# Designing a minibinder against a ferric uptake regulation protein

A lone tyrosine is the only aromatic residue in this patch of the ferric uptake regulation protein from Tepidiphilus, where its neighbours include arginines, aspartates and valines. The binder is a helical miniprotein of 71 residues. Every structure and outcome described here comes from computational prediction rather than measurement.

Target sequence: MNDPDFSRCIRDAGGRVTAARLAVLRCLAAAEEPLTPDEVLEHLTQTPGHVPDRVTIYRAIDWLSAHGLVRRLATVGRAARYEPVEDREAHAHFQCRRCGQTRCLPAPSPPLPTLPPGYVAERVELVIHGLCAACRAGENA

Starting binder: GDAALRAMIRRLEEIDRDLDAARDGREAKRIYDDAFDAYMQFVPENPGLTEAEEDQLIPMMNRAWRKYLAF

Modelled complex:
Amino acid sequence: MNDPDFSRCIRDAGGRVTAARLAVLRCLAAAEEPLTPDEVLEHLTQTPGHVPDRVTIYRAIDWLSAHGLVRRLATVGRAARYEPVEDREAHAHFQCRRCGQTRCLPAPSPPLPTLPPGYVAERVELVIHGLCAACRAGENA
Amino acid sequence: GDAALRAMIRRLEEIDRDLDAARDGREAKRIYDDAFDAYMQFVPENPGLTEAEEDQLIPMMNRAWRKYLAF
């Protein structure tokens, strides 16, 4: 998705196209893994151009998440991570219990269990908790 | 409204003074986290604010962040 598509997505969601919303959405879309808001700030600080204030980045992420343009990945005891909402892809997330790294893995959608009457499933995700390669190597040292 | 904005400005002025008096980074983090939480709740709770009114708060939040980082 390029910048014209990002602007259209923001407008279609009912929002003003701001430099902060564009910068955040572009940063998350270019990332190879989900990022925390402070990681977004770090990336933008290292990129030429205007860098929005920290609280402005947090508010932009909140707006994008509330309007379905980014997905919040809950992490117990760690800062939340965000990724763009993709149109089609079901995938898994791996979460390292030691360093908190979150990595997206391609995976087919897991089978849905039978839900109780009256329950409606809106989203299914697969989360794998464990140790990343670097942290596993440190434990064996 | 104007009363809520003035109250928030006063709160952030108190935070600024508290950060000047903070003895260590742990205390400064607690003070800054309180300011951050208040700011993040304030704007959605006050939808009638103009952009100019909201923008009065950003320099105050930036000053608090810089003071915390100096620890």

The binder meets the target with helices 2 and 3. Each trial makes one replacement in the binder and is compared with the parent, meaning the best design up to that point.

## Trial 1: Met61 to Leu

Changing Met61 to Leu is predicted to diminish binding sharply. In the parent, this helix 3 methionine rests against target Val55, while with leucine the model cannot place the binder reliably. Both side chains are hydrophobic, so the likely problem is shape: branched leucine may not fit where slender, flexible methionine does.

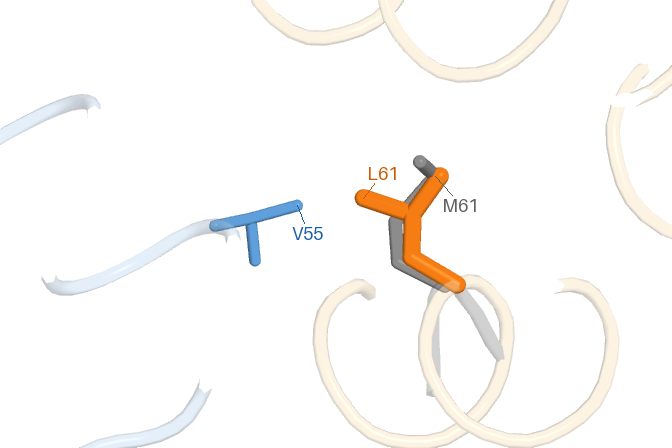
Met61 to Leu near target Val55, with the variant overlaid on the parent's pose, the old side chain gray, the new one orange and the target residue blue. Each close-up shows one of several predicted models, with close polar atoms joined by dashes; the description keeps to bonds found in a majority of the models.

## Trial 2: Tyr39 to Arg

Tyr39 to Arg is strongly disfavored by the calculation. The tyrosine, on helix 2, lies against target Val55 and Arg59, and the variant has no convincing bound arrangement. Arginine probably covers the valine less well and brings a positive charge close to another one.

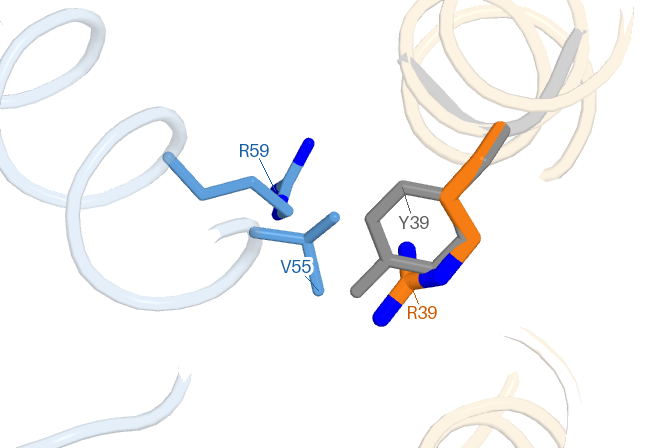
Tyr39 to Arg, overlaid on the parent's pose, with target Val55 and Arg59.

## Trial 3: Met40 to Arg

With Met40 to Arg, predicted binding is improved, and the variant becomes the parent. This helix 2 methionine touches target Tyr58 and Arg59. Arginine keeps the tyrosine contact and forms a salt bridge with target Asp62, which suits a side chain with a hydrocarbon stem and a charged tip.

The surroundings shift too. Binder Tyr32 and Phe36 settle against target Arg54, while target Arg59 trades its contacts with binder Tyr39 and Val43 for a salt bridge with binder Asp55. These rearrangements may supply part of the gain.

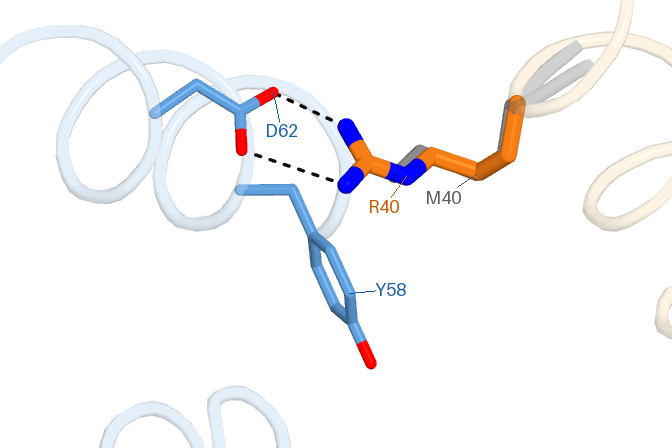
Met40 to Arg with target Tyr58 and Asp62, the old binder overlaid on the new pose.

## Trial 4: Met8 to Phe

Met8 to Phe leaves predicted binding essentially unchanged. The position is on helix 1, where neither side chain makes lasting contact with the target, and the parent keeps its methionine.

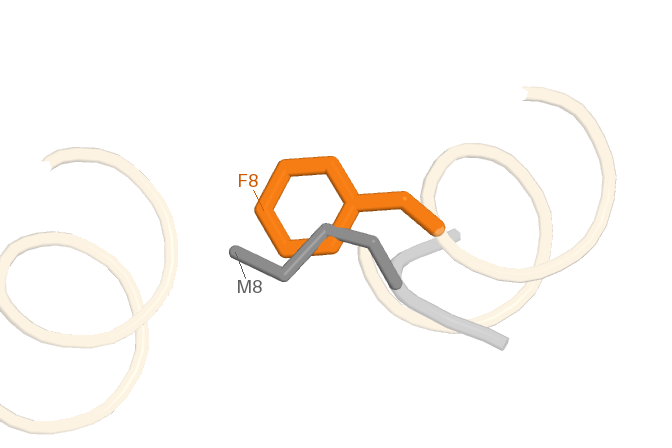
Met8 to Phe, with no target residue near enough to draw.

## Trial 5: Arg66 to Trp

After Arg66 to Trp, the design is much less likely to bind, by the model. The parent's arginine reaches from helix 3 to form a salt bridge with target Asp53, whereas the variant's placement is uncertain. Losing the charge pair is a plausible cause, though the bulky ring may also be hard to accommodate.

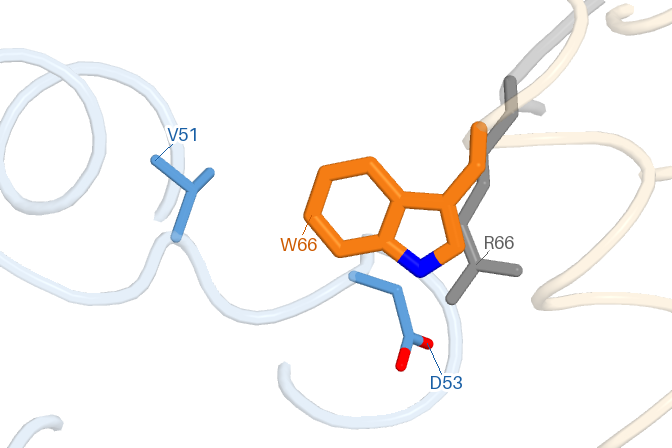
Arg66 to Trp beside target Val51 and Asp53.

## Trial 6: Phe36 to Tyr

The Phe36 to Tyr variant is predicted to bind far more weakly. Phenylalanine on helix 2 nestles among target Arg54, Val55 and Tyr58, and with tyrosine no dependable complex emerges. The only addition is a hydroxyl, which suggests that this spot lacks either room or a hydrogen-bonding partner for it.

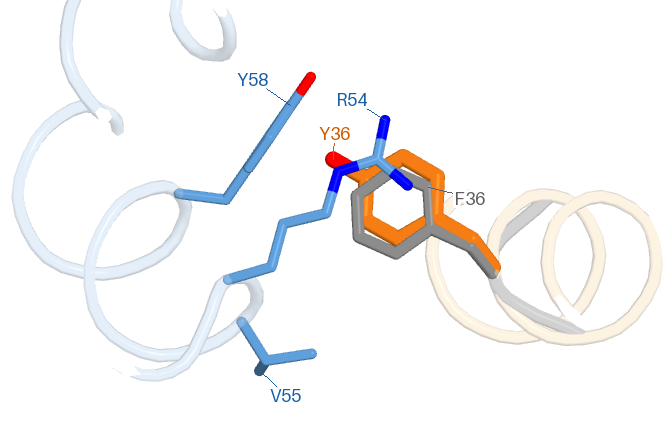
Phe36 to Tyr, overlaid on the parent's pose, among target Arg54, Val55 and Tyr58.

## Trial 7: Leu69 to Asp

Leu69 to Asp greatly reduces predicted binding. This leucine, near the end of helix 3, only grazes target Val51, yet the variant fails to dock convincingly. So light a contact does not explain so large a loss. A charge beside the valine, or aspartate's poor tendency to form helices, might contribute.

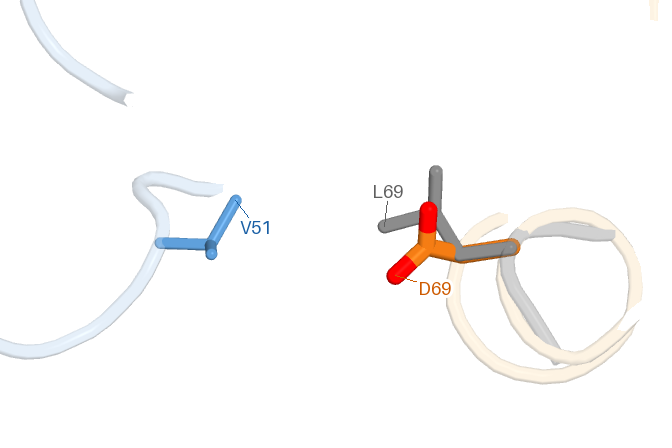
Leu69 to Asp, overlaid on the parent's pose, near target Val51.

## Trial 8: Gly1 to Ser

Gly1 to Ser is neither favored nor disfavored by the calculation. Neither residue engages the target steadily from the loop at the binder's N-terminus, and glycine stays.

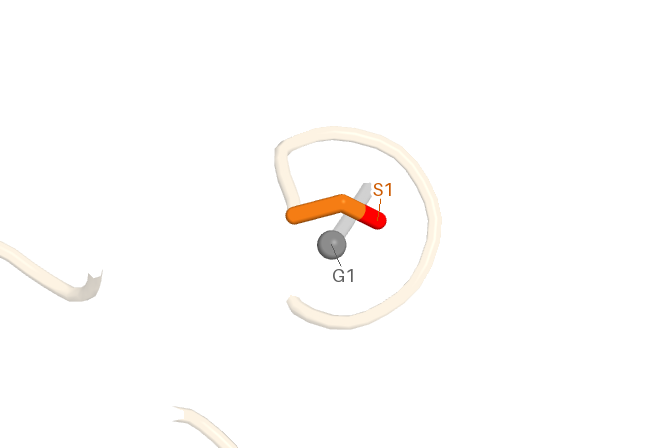
Gly1 to Ser, with no target residue within drawing range.

## Trial 9: Asp24 to Asn

With Asp24 to Asn, predicted binding is about the same. The replacement removes a negative charge from a loop position that has no persistent target contact before or after. It is not carried forward.

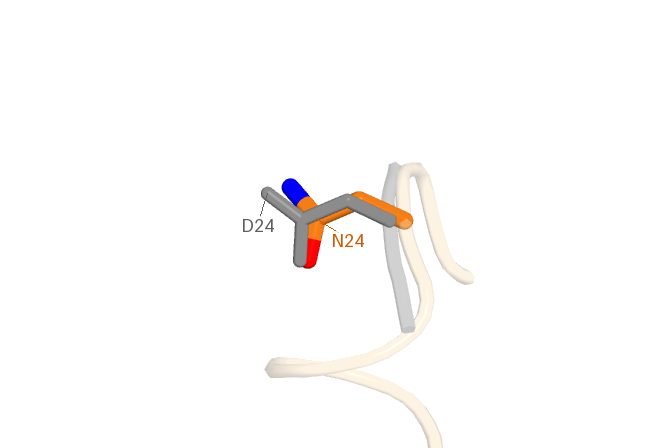
Asp24 to Asn, too far from the target for any of its residues to appear.

## Trial 10: Ile58 to Glu

Ile58 to Glu is predicted to boost binding greatly, and it joins Arg40 in the new parent. The helix 3 isoleucine simply leans on target Arg59. Glutamate lies along target Val55, Thr56 and Arg59, making a hydrogen bond to the threonine and a salt bridge with the arginine. It appears to satisfy polar groups that isoleucine cannot pair with.

Further along the helix, binder Asn62 switches its hydrogen bond from target Asp53 to Thr56, and binder Trp65 and Leu69 close onto target Val51. A hydrophobic interface residue is worth questioning when its partner is charged.

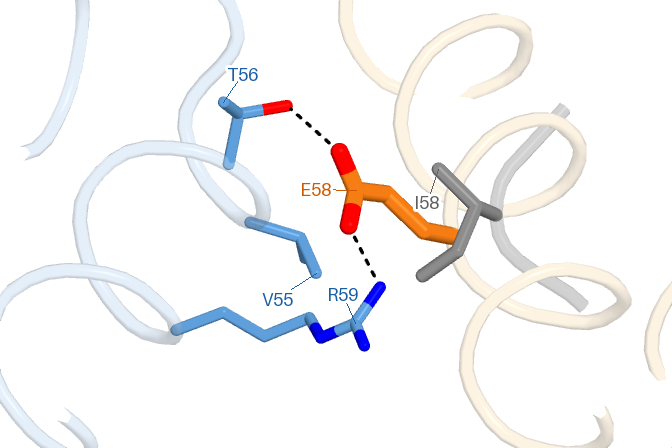
Ile58 to Glu with target Val55, Thr56 and Arg59.

## Trial 11: Phe36 to Gln

Phe36 to Gln makes the design far less likely to bind, by the model. Without the ring that meets target Arg54, Val55 and Tyr58, the binder has no well-defined position on the target. A flexible, polar amide is presumably a poor substitute for that flat, nonpolar surface.

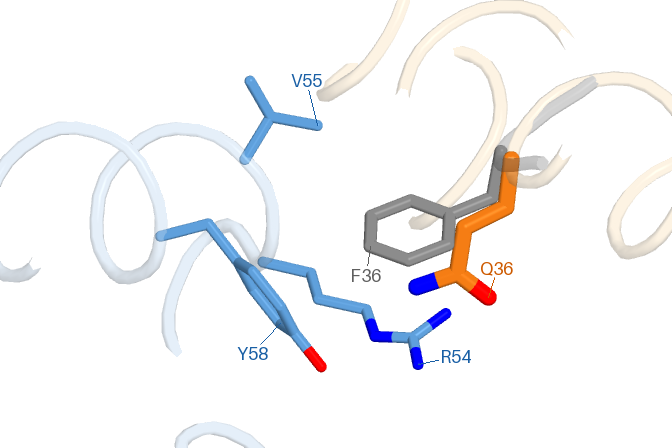
Phe36 to Gln, overlaid on the parent's pose, with target Arg54, Val55 and Tyr58.

## Trial 12: Leu69 to Ile

Changing Leu69 to Ile has no clear effect on predicted binding, so leucine remains. Either side chain sits against target Val51. Taken with the aspartate result in an earlier parent, this suggests that nonpolar character matters more here than exact shape.

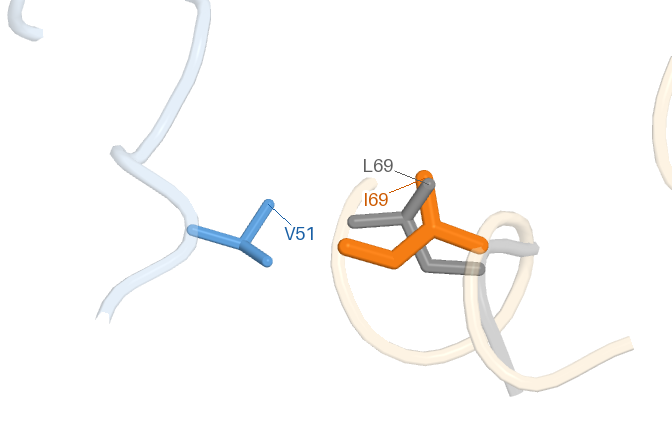
Leu69 to Ile next to target Val51.

## Trial 13: Phe36 to His

Phe36 to His is predicted to diminish binding. Histidine still meets target Arg54 and Tyr58 but loses Val55. Binder Tyr32 gains a hydrogen bond to target Arg54, while binder Trp65 and Leu69 lose contact with target Val51, and the tryptophan gives up its hydrogen bond to the backbone of target Pro52. A flat ring seems to preserve part of phenylalanine's role, but this one may be too small and polar to fill it.

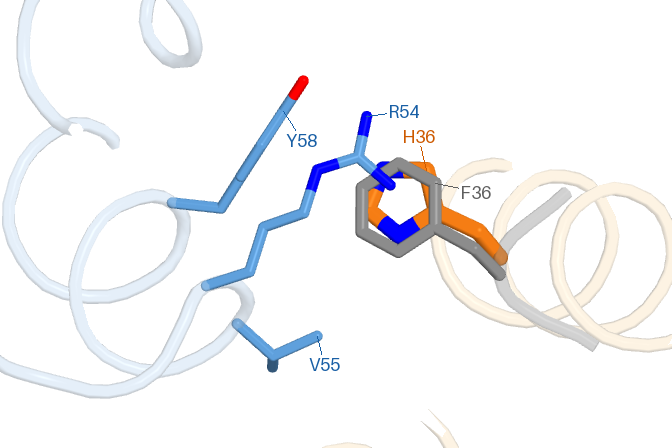
Phe36 to His among target Arg54, Val55 and Tyr58.

## Trial 14: Glu58 to Asn

Glu58 to Asn is heavily disfavored by the calculation. Asparagine still touches target Arg59, but the salt bridge is gone, as are the Val55 contact and the hydrogen bond to Thr56. Binder Asn62 regains its hydrogen bond to target Asp53, and binder Trp65 slips off target Val51. Polarity alone seems insufficient, although this replacement cannot separate glutamate's charge from its longer reach.

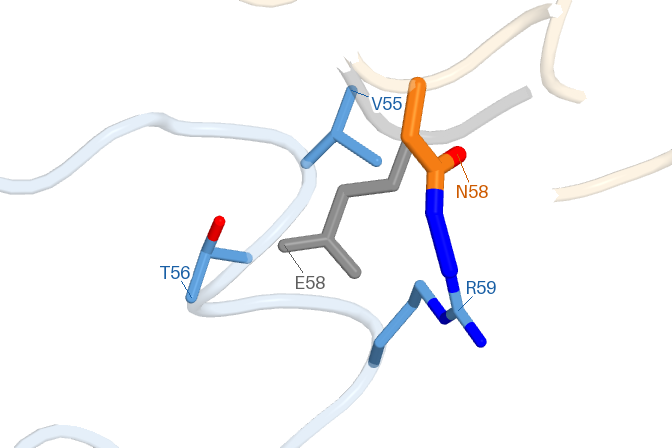
Glu58 to Asn with target Val55, Thr56 and Arg59.

## Trial 15: Phe36 to Ile

With Phe36 to Ile, the binder is predicted to bind much more weakly. Isoleucine only brushes target Arg54 and Val55 and no longer reaches Tyr58. The salt bridge between binder Arg40 and target Asp62 also disappears. A short, branched side chain apparently cannot span the ring's surface, even though it is hydrophobic.

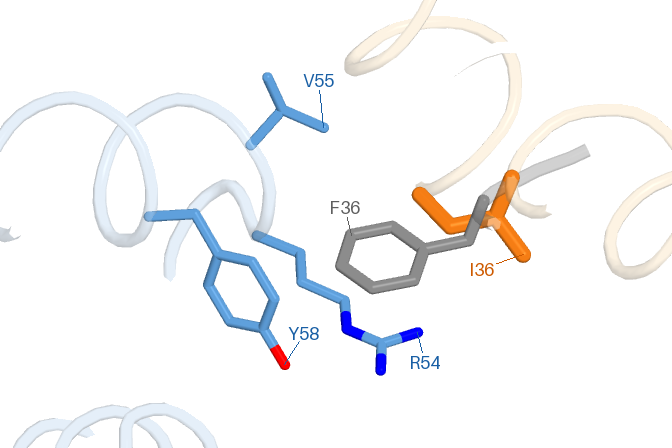
Phe36 to Ile near target Arg54, Val55 and Tyr58.

## Trial 16: Glu51 to Asp

Glu51 to Asp leaves predicted binding about where it is. The helix 3 glutamate has only marginal contact with target Arg59, while aspartate makes a backbone hydrogen bond with that residue. The new bond brings no evident advantage, and the parent keeps glutamate.

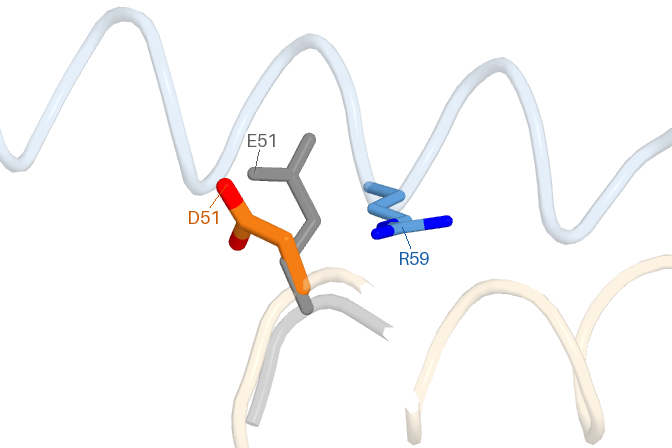
Glu51 to Asp beside target Arg59.

## The resulting design

The best design is the one from trial 10, carrying Met40 to Arg and Ile58 to Glu. It is predicted to bind far more tightly than the starting binder, and its interface is modelled with confidence.

Final binder: GDAALRAMIRRLEEIDRDLDAARDGREAKRIYDDAFDAYRQFVPENPGLTEAEEDQLEPMMNRAWRKYLAF

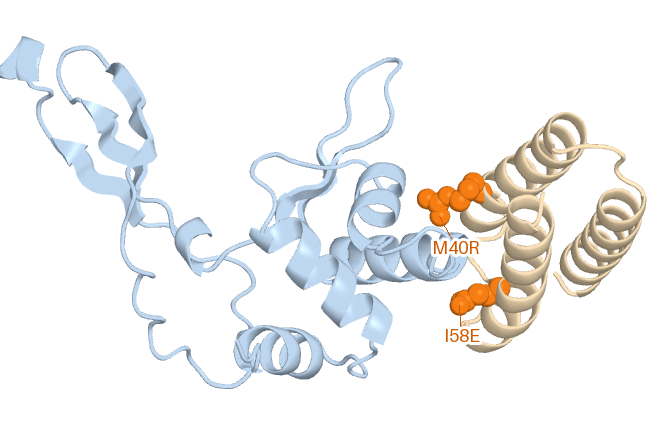
The whole final complex, with the target pale blue, the binder pale orange and the side chains that differ from the start as orange spheres.

## What this target wants from a binder

The predictions favor a closely fitted nonpolar centre around target Val55 and Tyr58, supplied by binder Phe36, Tyr39 and Met61. Phenylalanine outperforms every alternative tried at position 36. Along the adjoining target loop, binder Trp65 provides broad contact, though it is never itself replaced, and binder position 69 accepts leucine or isoleucine against target Val51.

Around that centre, the predictions favor long side chains of complementary charge: binder Arg40 for target Asp62, binder Arg66 for target Asp53, and binder Glu58 for target Arg59 and nearby Thr56. Binder Glu54 and Asp55 also pair with that arginine.

By the model, the things to avoid are reshaping the central side chains, introducing charge beside the target's valines, and giving up the salt bridges at binder positions 58 and 66.